# Nanobody edits against an actinomycete acyl dehydratase

The target was an acyl dehydratase from Actinomycetes.

Target sequence: MTAPAPGVGDPLPSFSVVADEVRLFCYSALTWNPHRIHYDAPYAVEREGYPGLVVHGPFMSGLLLRGAQQWVAGRGRITGARSRSSVPAFSGESLTFVGEVTGVDGDLAELSVRLLRSDGAAACEGTVHVRLTCPSSSTPGSTPCTPPSGR

Starting nanobody, numbered sequentially along the chain: QVQLVESGGGLVQAGGSLRLSCAASESTDDYIDMGWFRQAPGPEREFVATIFPESSLEYYRNSVKGRFTISRDNAKNTVYLQMNNMKPEDTAVYYCAARSAGGDLDPEYFKYWGQGTQVTVSS

Computed backbone of the complex, before any changes:
């Protein structure tokens, strides 16, 4: 079965991740990021004054891309993305991915995506652009989409 | 590309106040987060304060909480640091720093740095 053609307002599948100390330590090691605010809780809290370990910005924008890619799988590809932080996130928070389709124009789709803290604030948010493979012209057993012939 | 220009540094007596300003030039990004760091005589540059532009959330190093206040004028792309009840341990070069959106509080993601302004607190 092929996925239905996307429509504006369609929600993307949601998920949650707990940004615990182990995940942040592993992310620092994986990305070769040595800064102690991400993995050294006494340093982050007692010296720098944060309420916990700081969640990496790239960790959060990576979760936005993960959520968008899960929606895109089997229907197209991501062609561009922008993201920003409105508030920081700290260790132990549950971060929830939410998203929706905000635009569809032929084989192009636009997604609005956010990573929410438990208080509802968006720790990271962005826009994702997608090129759809064959959004509405394919039927089972037919050839792949072709542009309109004859011009 | 962003250029940052700090001003307002100088000599102040212990217990006094000083106000730093940092003006940012034109930004190539839609969103710029700005903050203050400092480097005392010694090995490490340390976080002082930052403000998130749309939420107005503010974060401060523990040793300055209650004494320093960060603020931002979005129309002028300018951030301020009001430093009250200053102590000799506040003596340092103060740096304004900026990053594009999507980063975190990690200094490595602050891509733009001012040249610094000296603040000296005498006893």
């Amino acid at each position: 079965m092929t996925a239905p053609a996307p429509g504006v307002g369609d929600p993307l599948p949601s998920f949650s991740v707990v940004a615990d100390e182990v995940r942040l330590f592993c992310y620092s090691a994986l990305t070769w990021n040595p800064h102690r605010i991400h993995y050294d809780a006494p340093y982050a809290v007692e010296r720098e004054g944060y309420p916990g370990l700081v969640v990496h910005g790239p960790f959060m924008s990576g979760l936005l891309l993960r959520g968008a890619q899960q929606w895109v799988a089997g229907r197209g590809r991501i062609t561009g993305a922008r993201s920003r932080s409105s508030v920081p996130a700290f260790s132990g928070e549950s971060l929830t991915f939410v998203g929706e389709v905000t635009g569809v124009d032929g084989d192009l789709a636009e997604l609005s995506v956010r990573l929410l803290r438990s208080d509802g604030a968006a720790a990271c948010e962005g826009t994702v652009h997608v090129r759809l493979t064959c959004p509405s012209s394919s039927t089972p057993g037919s050839t792949p989409c072709t542009p309109p012939s004859g011009r | 590309q962003v250029q940052l220009v700090e001003s307002g540094g100088g000599l102040v007596q212990a217990g006094g106040s000083l106000r730093l300003s940092c003006a940012a030039s034109e930004s190539t990004d839609d969103y710029i987060d700005m903050g203050w760091f400092r480097q005392a005589p010694g090995p490490e540059r340390e976080f002082v304060a930052t403000i998130f532009p749309e939420s107005s959330l503010e974060y401060y190093r523990n040793s300055v909480k209650g004494r320093f206040t960060i603020s931002r004028d979005n129309a002028k792309n300018t951030v301020y640091l009001q430093m009250n009840n200053m102590k000799p341990e506040d003596t340092a070069v103060y740096y304004c720093a900026a990053r594009s959106a999507g980063g975190d509080l990690d200094p490595e993601y602050f891509k733009y740095w001012g040249q610094g302004t000296q603040v000296t607190v005498s006893s």

All structures and binding outcomes described here were computed, not measured.

## The CDR1 and CDR2 side of the interface

Step 1 applied Tyr31Glu + Phe52Asn + Ser55His to the starting nanobody, which served as the reference, the best design so far. Should the binder carry these edits, the prediction ran, its affinity would fall. Glu31 gained a salt bridge to target Arg82, but Asn52 gave up the phenyl ring's packing against target Val87 and Pro88, and His55 found no lasting partner. The binder's framework also lost its salt bridge to target Arg47 and two hydrogen bonds. These losses probably outweighed the new ion pair.

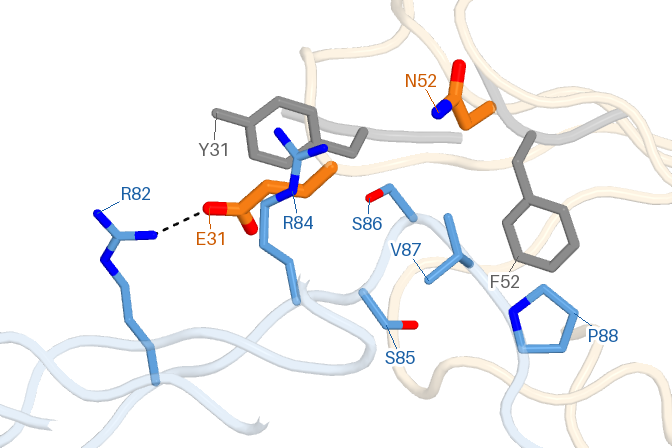
Phe52Asn and Tyr31Glu near target Arg82, Arg84, Val87 and Pro88, with old side chains in gray, new ones in orange and target residues in blue. Throughout, dashed lines are the polar contacts of just the one model drawn; a bond that most other predictions lack is treated as absent in the text.

Predicted binding after step 2, Tyr31Arg + Ser55Phe + Asp104Pro, was far weaker. No reliable complex emerged. In the reference, CDR3's Asp104 lay against target Val54, His56 and Gly57 and hydrogen-bonded to the Gly57 backbone. Proline lacks a polar side chain and constrains a loop, making it a plausible but unproven cause.

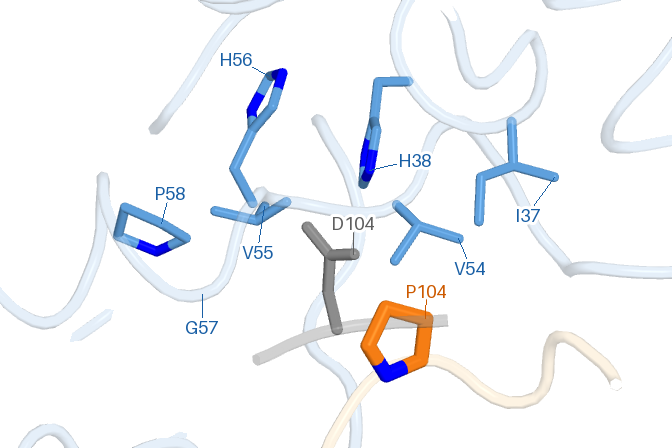
Asp104Pro beside target Val54, His56 and Gly57.

Engineered into the reference in step 3, Tyr31Phe + Phe52Tyr + Gly102Ala greatly loosened modelled binding. The binder could not be placed with confidence. Tyr31 and Gly102 had only grazed the target near Arg84, so their contacts did not explain the result. Glycine may have allowed a CDR3 conformation that alanine disfavored.

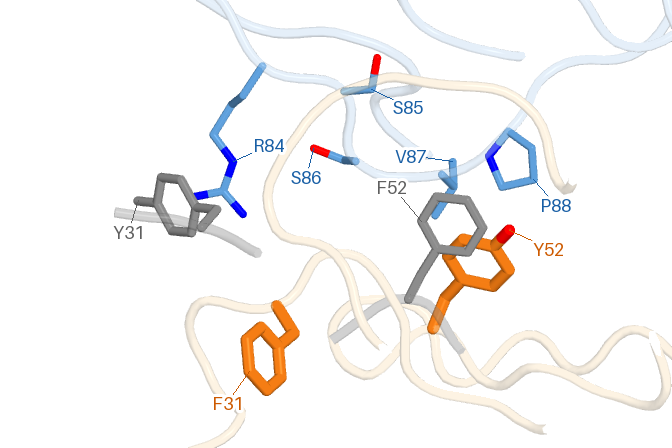
Phe52Tyr and Tyr31Phe beside the target stretch from Arg84 to Pro88.

In the presence of Glu54Ala, step 4, computed binding appeared diminished. This CDR2 glutamate had formed a salt bridge with target Arg84 while lying near the like-charged target Glu125. Alanine removed both interactions, suggesting that the attraction had been worth more than the repulsion cost.

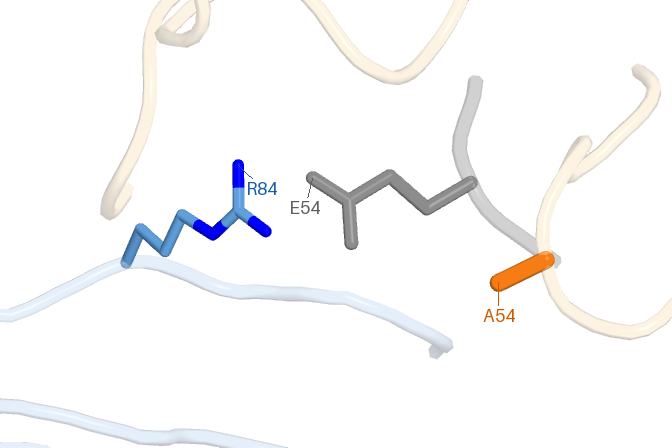
Glu54Ala opposite target Arg84.

## CDR3 and its neighbors at the target's histidines

The Phe52Ile + Ala101Glu + Pro107Thr mutant of step 5 was expected to bind less avidly than the reference. Ile52 still packed against target Val87 and Pro88, and Glu101 merely brushed target Ser83 and Arg84. Thr107 retained little of proline's contact with target His35, while binder Leu105 slipped away from target Val54 and Phe90. Removing the rigid proline may have unsettled the loop.

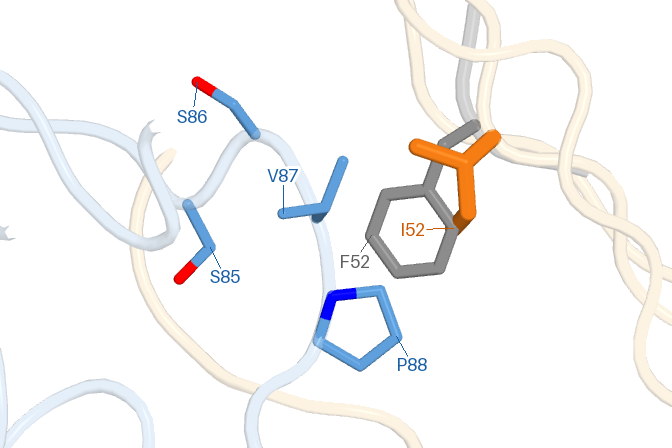
Phe52Ile beside target Val87 and Pro88.

Step 6 introduced Tyr59Phe + Gly102Ser + Asp104Tyr, and predicted affinity fell sharply. No dependable binding arrangement remained. Tyr59 in CDR2 had rested on target Tyr50, Pro51, Pro88 and Phe90, and phenylalanine kept its ring. Replacing the flexible Gly102 or putting a bulky residue at 104 seemed likelier explanations, although neither was tested alone.

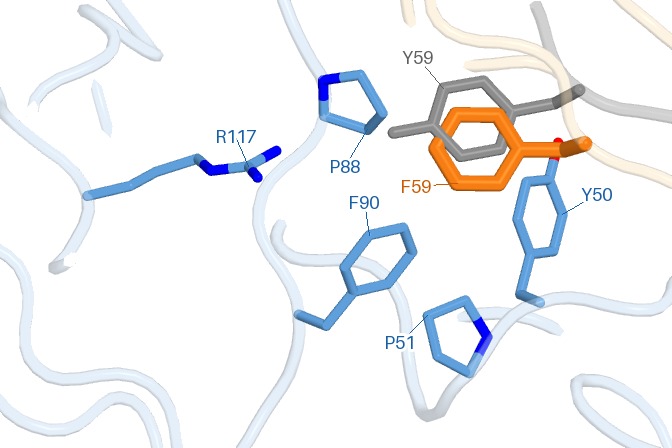
Tyr59Phe among target Tyr50, Pro51, Pro88, Phe90 and Arg117.

Modelled binding after step 7, Pro107His, was weaker. Histidine kept the packing against target His35 and added a hydrogen bond to it, but binder Leu105 again lost target Val54. Together with step 5, this suggested that proline helped seat the leucine, a role for which one extra hydrogen bond did not compensate.

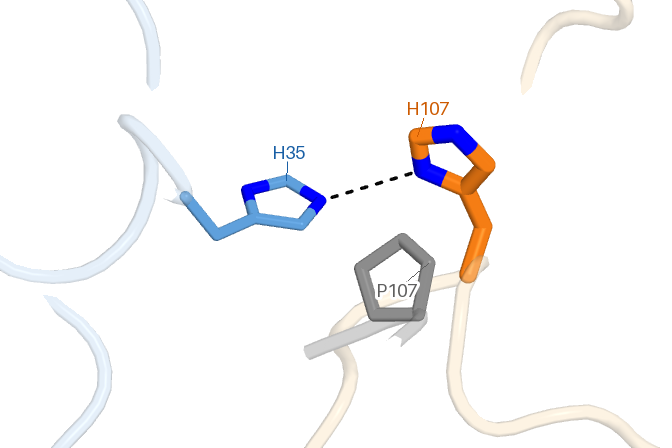
Pro107His beside target His35.

Built into the reference in step 8, Phe52His + Asp106Glu + Glu108Thr was predicted to loosen binding severely. The complex had no trustworthy geometry. Binder Asp106 had hydrogen-bonded to target Asn33 and His38 and packed against His35 and His38. Glutamate's extra methylene may have spoiled that fit, though the more polar ring at binder position 52 could also have contributed. Glu108 had made no stable contact.

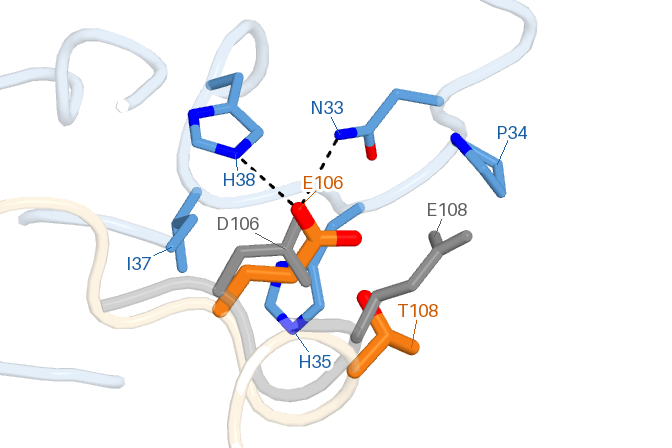
Asp106Glu and Glu108Thr near target Asn33, His35 and His38.

With Leu105Phe + Asp106Ser + Pro107His in step 9, computed binding appeared enhanced, and this design became the reference. The nanobody shifted on the target. Leu105 had packed against target Tyr50, Val54, Pro88 and Phe90; the larger Phe105 covered Val54 and the stretch from Ser85 to Pro88, while its backbone hydrogen-bonded to Tyr50. Ser106 gave up aspartate's hydrogen bonds but stayed against target His35, and His107 moved to target Glu48, forming hydrogen bonds involving both backbones.

Elsewhere, binder Tyr59 and Arg99 gained hydrogen bonds to target Arg117 and Tyr50, respectively, while framework Asn62 lost its two. Because Pro107His alone had been unfavorable, the gain evidently depended on one or both of its companions.

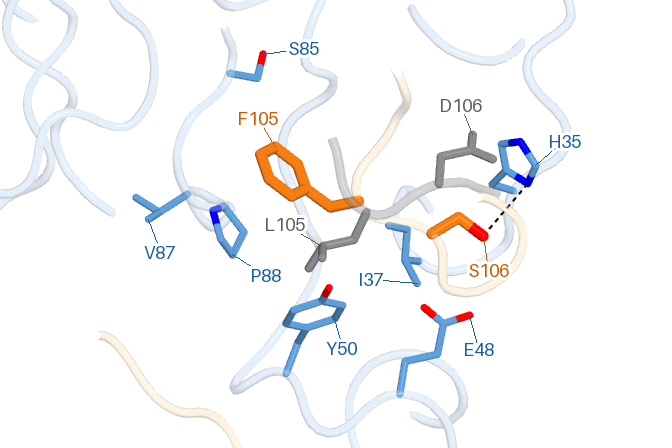
Leu105Phe and Asp106Ser with target His35, Tyr50, Val87 and Pro88.

## Around target Glu48, Tyr50 and Pro88

The Arg99Gly + Glu108Asp + Tyr109Asp mutant of step 10 was expected to bind less avidly than the reference. Gly99 could not replace arginine's hydrogen bond to target Tyr50. Binder Glu108 and Tyr109 had both packed against and hydrogen-bonded to target His35, but of these contacts only a hydrogen bond from Asp109 remained. Asp108 also sat near the like-charged target Glu48. Lost packing, the missing arginine and repulsion could each have mattered.

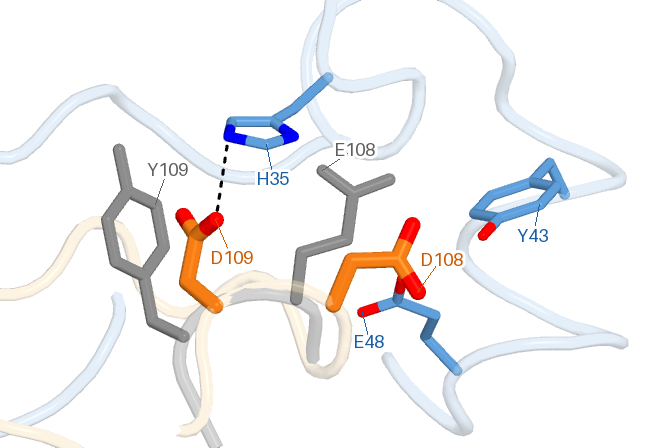
Glu108Asp and Tyr109Asp near target His35 and Glu48.

Should the binder carry Phe52Tyr, the edit of step 11, its affinity was predicted to hold roughly steady. The ring still lay on target Val87 and Pro88, and the hydroxyl added a hydrogen bond to target Tyr50. Such a bond may only repay the cost of shedding water. The reference kept phenylalanine.

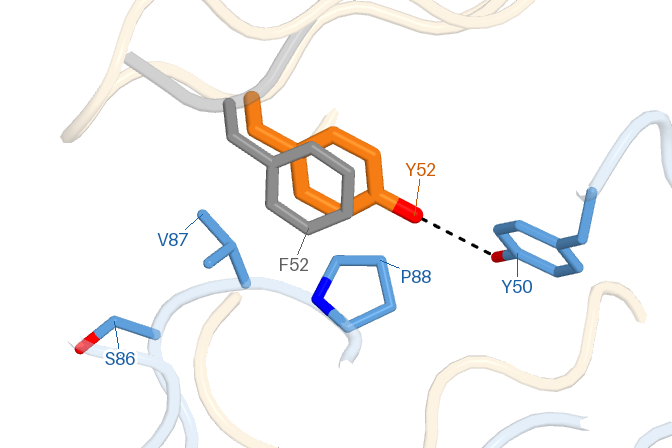
Phe52Tyr beside target Tyr50, Val87 and Pro88.

Predicted binding after step 12, His107Arg, was stronger, and the edit was carried into the reference. Arg107 kept the packing and its own backbone hydrogen bond to target Glu48, though not histidine's bond to that residue's backbone. It also approached the like-charged target Arg47, while binder Glu108 lost its hydrogen bond to target His35 and neared Glu48. These contacts did not explain the gain. A positive charge near Glu48 may have helped, but no salt bridge was seen.

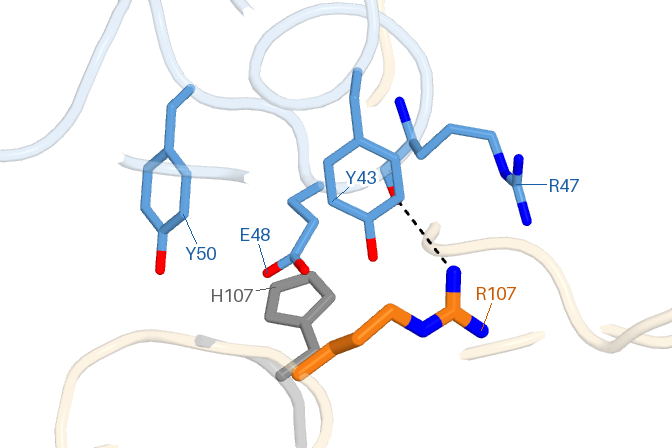
His107Arg near target Arg47, Glu48 and Tyr50.

Engineered into the reference in step 13, Phe52Tyr + Glu54Ala + Tyr109Asp loosened modelled binding. Tyr52 preserved the packing on target Val87 and Pro88, and binder position 54 now had no stable contact with either side chain. Asp109, however, lost tyrosine's packing against target His35. That was the likeliest cost, and it came despite new interactions from binder Asp104 to target Asn33 and, as a salt bridge, from binder Arg107 to target Glu48.

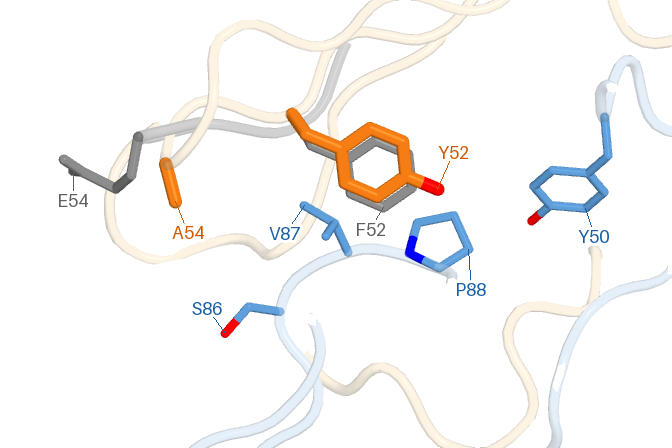
Phe52Tyr and Glu54Ala with target Tyr50, Val87 and Pro88.

In the presence of Leu57Tyr + Tyr59Pro + Arg99Glu, step 14, computed binding appeared greatly diminished. No convincing complex was obtained. Leu57 had touched target Val87, Arg99 had hydrogen-bonded to target Tyr50, and Tyr59 had joined packing on target Pro51, Pro88 and Phe90 with a hydrogen bond to Arg117. Proline removed that aromatic ring and may have distorted the binder's strand, but the charge reversal at 99 was also suspect.

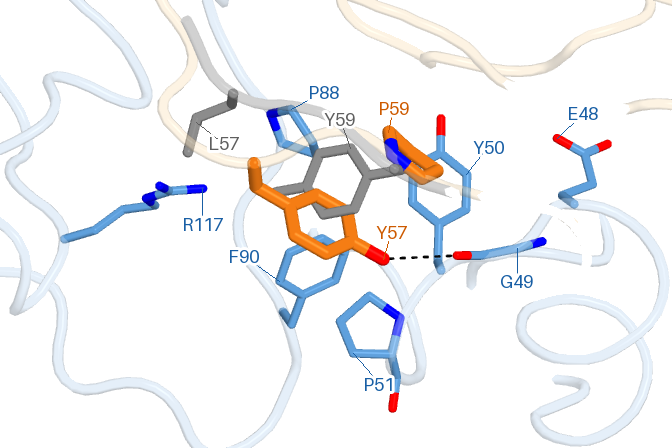
Tyr59Pro and Leu57Tyr near target Pro51, Pro88, Phe90 and Arg117.

The Leu57Val + Asp104Glu + Tyr109Lys mutant of step 15 was expected to bind far less avidly than the reference. Val57 still touched target Val87, and Glu104 kept the hydrogen bond to target His38. Lys109 lost the packing against target His35, again pointing to the tyrosine ring, although that one contact hardly accounted for so large a drop.

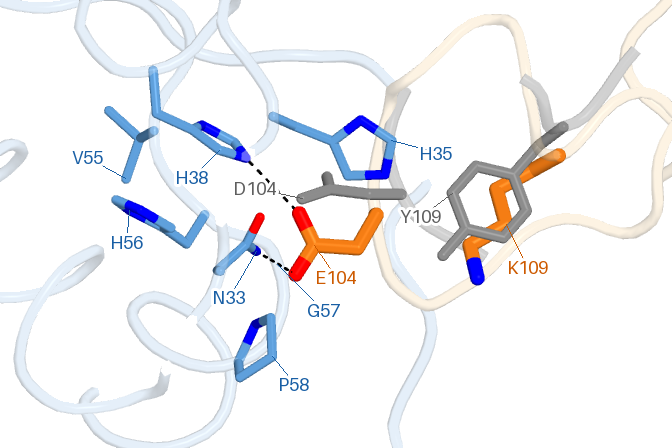
Asp104Glu and Tyr109Lys near target His35 and His38.

## The interface as a whole

The best design came from step 12 and differed from the start by Leu105Phe + Asp106Ser + Pro107Arg. It was predicted to bind far better than the starting nanobody, with moderate confidence in the modelled interface.

Final sequence: QVQLVESGGGLVQAGGSLRLSCAASESTDDYIDMGWFRQAPGPEREFVATIFPESSLEYYRNSVKGRFTISRDNAKNTVYLQMNNMKPEDTAVYYCAARSAGGDFSREYFKYWGQGTQVTVSS

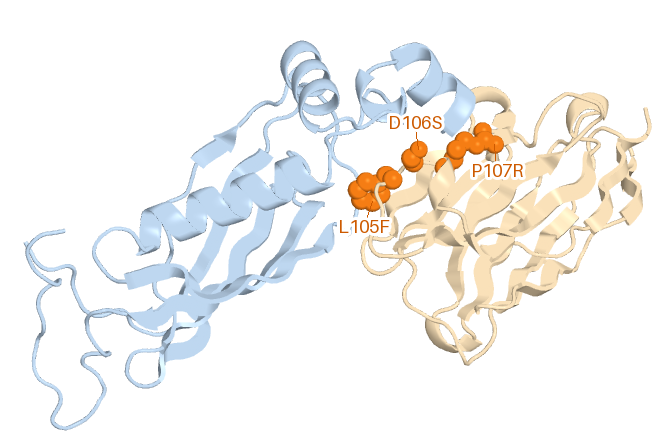
The whole final complex, with the target in pale blue, the binder in pale orange and side chains that differ from the start as orange spheres.

The predictions favored hydrophobic, largely aromatic cover for the target surface around Val87 and Pro88: Phe105, Tyr59, Leu57, and phenylalanine or tyrosine at binder position 52. Near target His35, they favored the ring of Tyr109 and, in combination with Phe105, a small serine at 106. At target Glu48, arginine at binder position 107 was preferred to histidine. Polar support came from binder Arg99 to target Tyr50, Asp104 to target His38, and framework Glu44 to target Arg47.

The predictions argued against charged replacements for binder Tyr109, loss of Arg99, substitution of Gly102 or Asp104, and proline at 59, although all of these were tested only alongside other edits. They also favored judging each contact within its pose: an added hydrogen bond or salt bridge did not ensure a gain, especially when packing was lost nearby.